# Reading a nanobody interface on an archaeal pyrophosphokinase

A cysteine sits amid a helical patch of the target, the archaeal enzyme 6-hydroxymethyl-7,8-dihydropterin pyrophosphokinase, with hydrophobic and charged side chains around it. The binder is a 123-residue nanobody. Every structure and effect described here comes from computer prediction, not from measurement.

Target: MKWEEWVVWYNRIKDALNYSIVDDSSAATLLSTLIKDKALDLERLRTVIEGKDVIVFGAGPSLLESLSSICSSDPSTHARIRSRFVFIAADGASRALIEHGIRPDVVVTDLDGDHEYLLCADALGSIMVVHAHGDNINLIKFLVPLLRNIICTTQVRPLHNVHNFGGFTDGDRAVFIADAMGARSITLAGMDLGSVIGQYSKPKPYPVNSSVKVVKMKFAKQLLEHLASQTNARLYNLSPSSIEGFTNIAYEDLLQIKD

Starting nanobody: QVQLQESGGGLVQAGGSLRLSCTASGRTSSLKVMGWFRQAPGKEREFVATVFIKPGFIDYADSVKGRFTISRDNAKNTVYLQMNSLKPEDTAVYYCAATEKYPRREAEDYDYWGQGTQVTVSS

Numbering runs sequentially along each chain rather than following an antibody scheme. Mutations are always in the binder, and each design is compared with the reference, the best design so far.

## The charged edge and the CDR2 face

Q: Compare the D109E design with the starting reference: which is predicted to bind more tightly?

A: The D109E design, which becomes the reference. Both acids at this CDR3 position form a salt bridge with the target's R148. Glutamate is one methylene longer and may reach the arginine more comfortably.

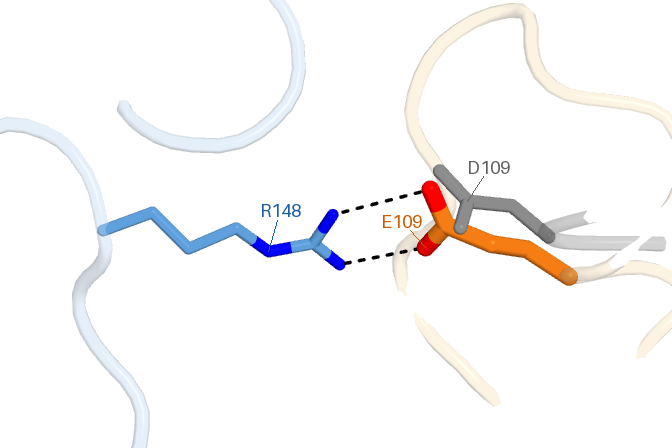
D109E beside the target's R148, with the old side chain gray, the new one orange and target residues blue. Each close-up shows one of several predicted models, with close polar atoms joined by dashes; the discussion ignores those that don't recur across predictions.

Q: Is K32Y+F57Q+D59W expected to enhance or reduce affinity?

A: It is expected to reduce it greatly, so the reference stays. In the reference, K32 in CDR1 pairs with the target's E116. In CDR2, F57 lies against target I98, G101, I102, R103 and L124, and D59 touches L124. The mutant cannot be placed reliably. Losing a salt bridge or a broad aromatic contact could hurt, as could tryptophan's bulk, but the three cannot be separated.

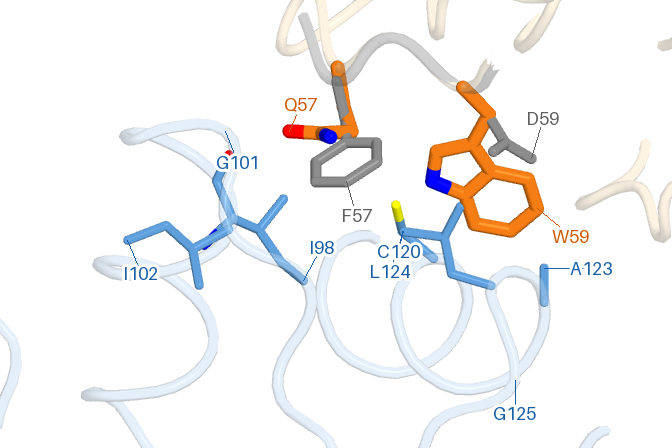
F57Q and D59W, laid onto the reference's pose, near target residues including I98, I102 and L124.

Q: A basic question: what does P55V do to predicted affinity?

A: It raises it substantially, and valine is carried forward. Proline at this CDR2 position touches the target's Y117 and C120. Valine keeps both and adds I98 and E116, suggesting that its branched side chain fills this spot better. The binder's K54 loses its salt bridge with target D114, apparently an affordable price.

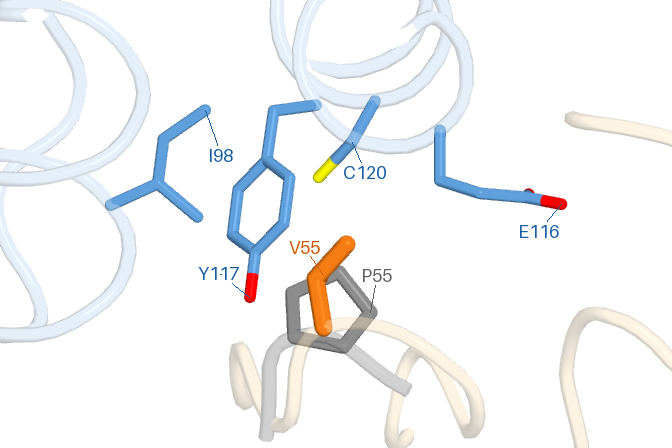
P55V among the target's I98, E116, Y117 and C120.

Q: Is F52Y+V55P+Y102V predicted to be tolerated without loss of affinity?

A: No, the predicted loss is large and the reference stands. The mutations alter the binder's contacts around target C120: F52 in CDR2, the newly gained valine, and Y102 in CDR3, which also hydrogen-bonds to target E116. No dependable pose emerges, so blame cannot be assigned from this design alone.

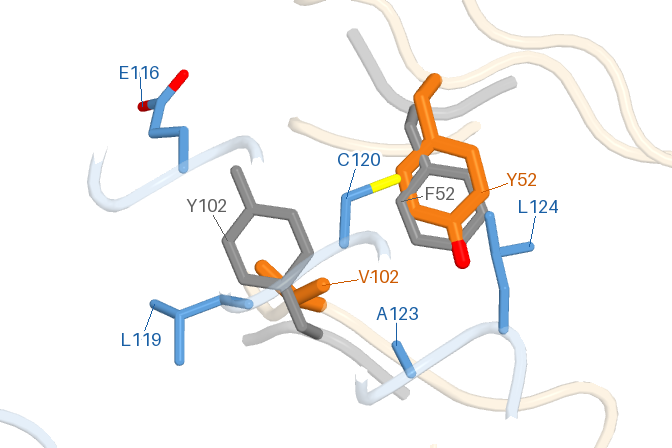
Y102V and F52Y with the target's E116, L119, C120, A123 and L124.

## The periphery of the loops

Q: Is S30D+I58L+E100D predicted to be a poorer binder than the reference?

A: No, a better one, and all three mutations are kept. These positions, in CDR1, CDR2 and CDR3 respectively, make no lasting contact with the target before or after. The contacts therefore do not explain the gain, and no single mutation can take the credit.

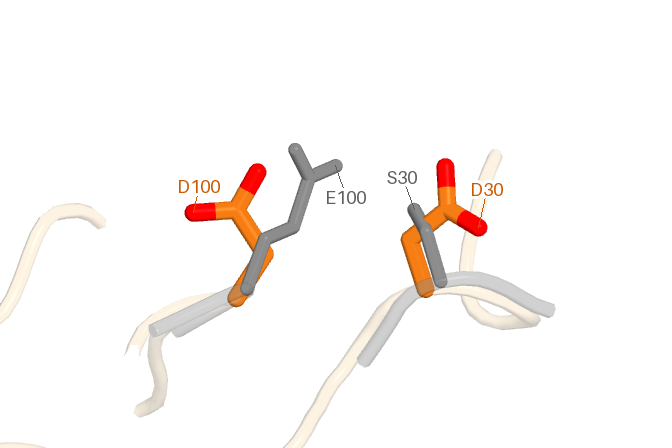
S30D and E100D, with no target residue close enough to be drawn.

## CDR3 and its neighbours

Q: Which is modelled as binding more tightly, the E109Q design or the reference?

A: The reference. Glutamine has glutamate's reach without its charge, so the salt bridge to target R148 becomes a hydrogen bond. The binder's Y102 also stops resting against target E116, and its R104 against R148. Together with D109E, this suggests that both charge and length count here.

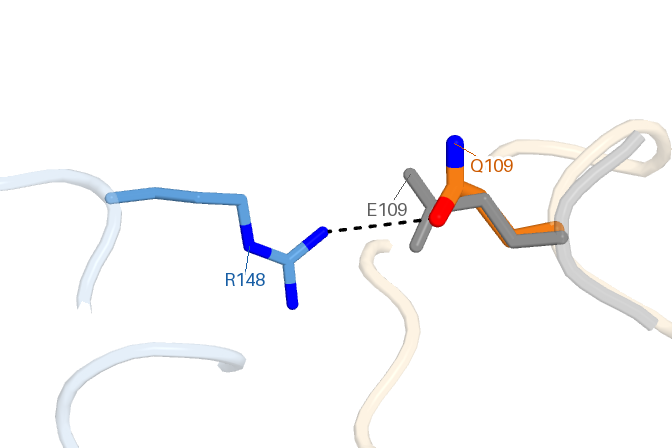
E109Q beside the target's R148.

Q: Is Y102Q expected to strengthen or weaken binding?

A: It is expected to weaken it, and tyrosine stays. Tyrosine hydrogen-bonds to the target's E116 and lies across E116, L119 and C120. Glutamine retains only the L119 contact and a backbone hydrogen bond to target R148. A flexible amide seems a poor substitute for a ring with a hydroxyl at its tip.

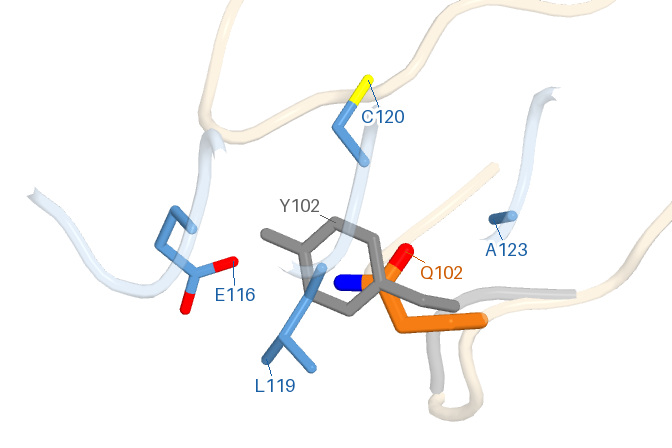
Y102Q with the target's E116, L119, C120 and A123.

Q: What does K54R+D59W+Y102I do to predicted affinity?

A: It lowers it sharply, and none of the three is kept. Where K54 only leans on target E116, arginine forms salt bridges with D114 and E116, and the binder's R104 gains one with target D122. W59 touches target L124, as aspartate does. However, I102 lacks tyrosine's hydrogen bonds and C120 contact, and V55 loses target I98. Losing tyrosine is a plausible cause, though it is not isolated here. Extra salt bridges do not guarantee a better design.

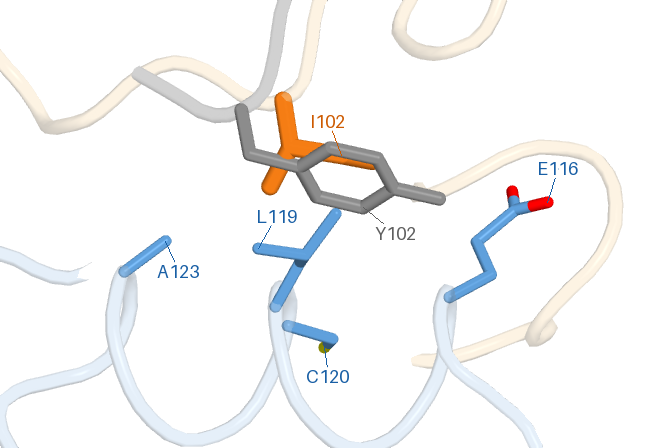
Y102I with the target's E116, L119, C120 and A123.

## The patch around target Y117

Q: Is V55I tolerated without a predicted loss of affinity?

A: No, predicted affinity falls, so valine remains. Isoleucine still meets the target's E116, Y117 and C120 but loses I98, and the binder's K54 comes away from E116. The additional carbon may shift the loop instead of filling spare room.

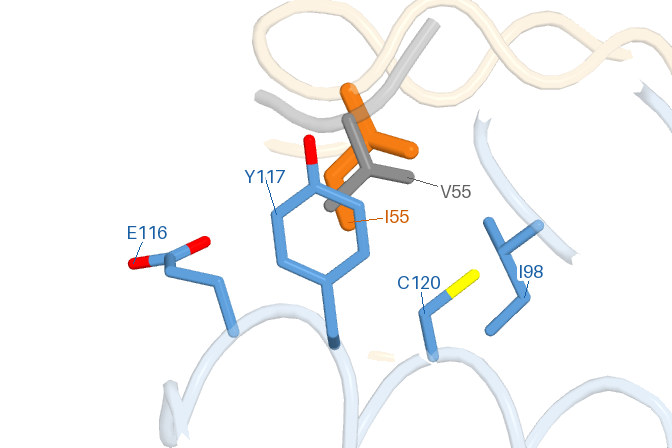
V55I among the target's I98, E116, Y117 and C120.

Q: Is the V55P design predicted to bind more poorly than the reference?

A: Yes, far more poorly, and it is dropped. Proline touches only target Y117 and C120, giving up I98 and E116, while the salt bridge from K54 to target D114 returns. This mirrors P55V and confirms the preference with the peripheral mutations in place.

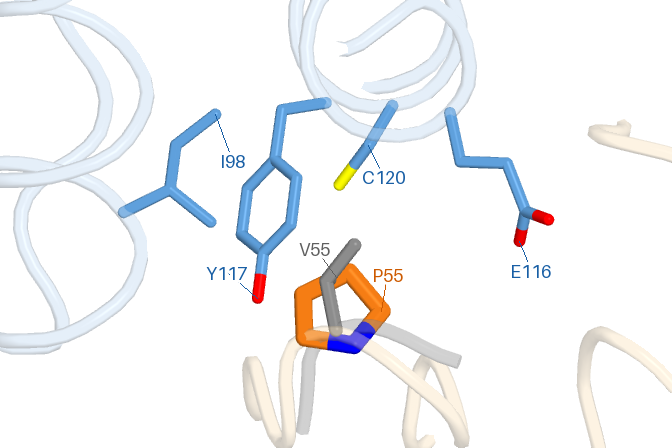
V55P among the target's I98, E116, Y117 and C120.

## Side chains around target A123

Q: Set the Y102G design against the reference: which is predicted to bind more tightly?

A: The reference, by a wide margin. Glycine only grazes the target's A123 and R148, and all of tyrosine's interactions with E116, L119 and C120 vanish. In CDR2, V55 loses target I98 and D59 loses L124, so the ring may help seat the whole binder.

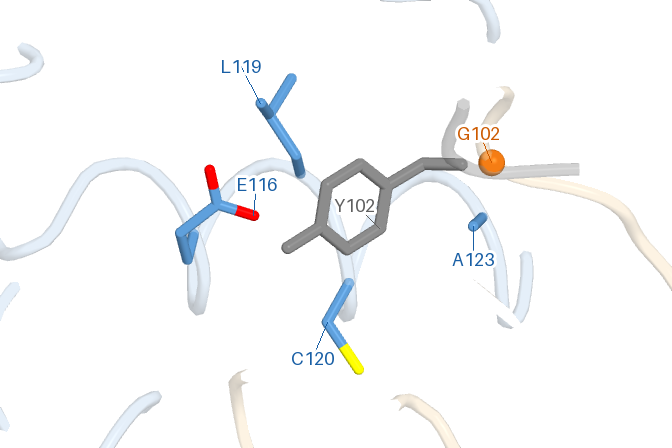
Y102G with the target's E116, L119, C120 and A123.

Q: Should R104F be expected to enhance or reduce affinity?

A: It is expected to reduce it, and arginine stays. R104 in CDR3 rests against the target's R148 despite their like charges, and hydrogen-bonds to N149. Phenylalanine removes the charge and touches A123, R148 and N149, but cannot make that hydrogen bond. The polar interaction may be worth more than relief from repulsion.

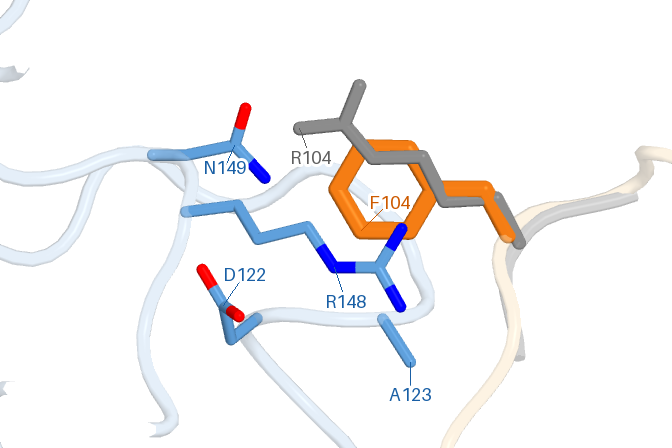
R104F with the target's D122, A123, R148 and N149.

Q: What does F52Y alone do to predicted affinity?

A: It reduces it, so phenylalanine is retained. Both rings lie against the target's C120, A123 and L124, so the contacts show no reason for the difference. Possibly the hydroxyl is costly to bury on this nonpolar surface without a partner.

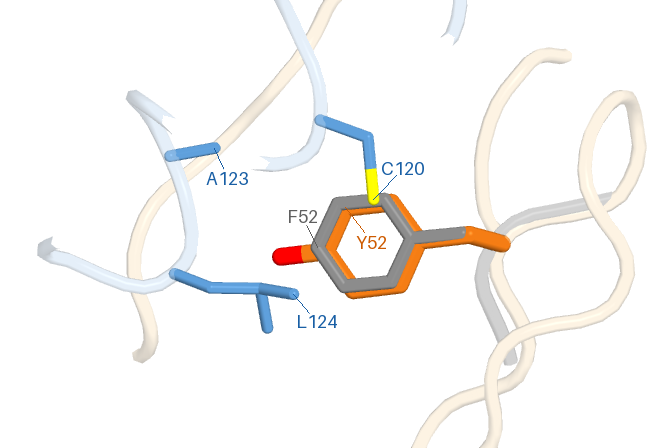
F52Y against the target's C120, A123 and L124.

## CDR2 and the end of CDR3

Q: Is V55P+L58I+Y110F predicted to be tolerated?

A: No, predicted affinity drops steeply and the reference holds. Proline again loses target I98 and E116 while K54 regains D114. Positions 58 and 110 have no steady contact with the target in either form. V55P alone produces a large loss, so it probably accounts for this one.

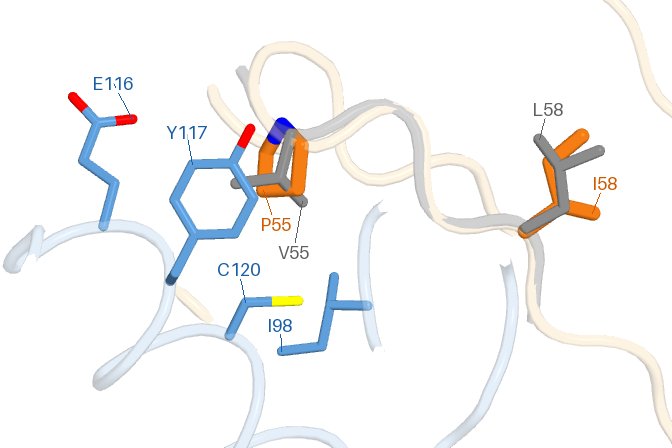
V55P and L58I, with the target's I98, E116, Y117 and C120.

## What the target wants

The best design is the starting nanobody with S30D+P55V+I58L+E100D+D109E. Its interface is modelled with confidence, and it is predicted to bind far better than the start.

Final nanobody: QVQLQESGGGLVQAGGSLRLSCTASGRTSDLKVMGWFRQAPGKEREFVATVFIKVGFLDYADSVKGRFTISRDNAKNTVYLQMNSLKPEDTAVYYCAATDKYPRREAEEYDYWGQGTQVTVSS

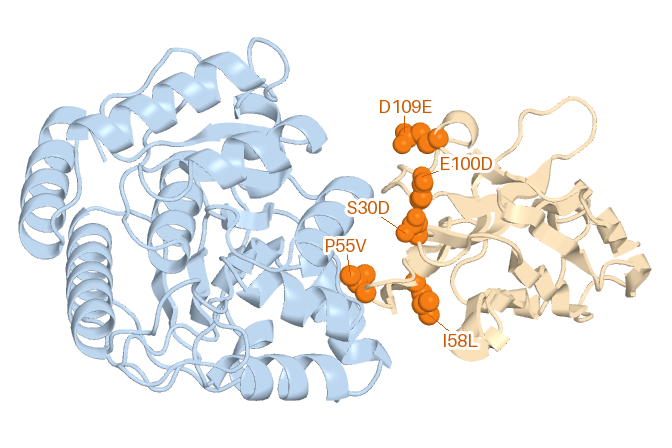
The whole final complex, with the target pale blue, the binder pale orange and side chains that differ from the start as orange spheres.

The predictions favor close-fitting nonpolar side chains in CDR2: valine at 55, reaching the target's I98 and Y117, and phenylalanine at 52, over C120, A123 and L124. In CDR3 they favor tyrosine at 102 to cover L119 and C120 and hydrogen-bond to E116, arginine at 104 to bond with N149, and glutamate at 109 to pair with R148. The binder's F57 makes broad contact and its K32 pairs with target E116, though neither is tested alone.

The predictions argue against proline or isoleucine at 55, a hydroxyl at 52, smaller side chains at 102, phenylalanine at 104 and a neutral amide at 109. They also disfavor trading the fit around target C120 for extra salt bridges.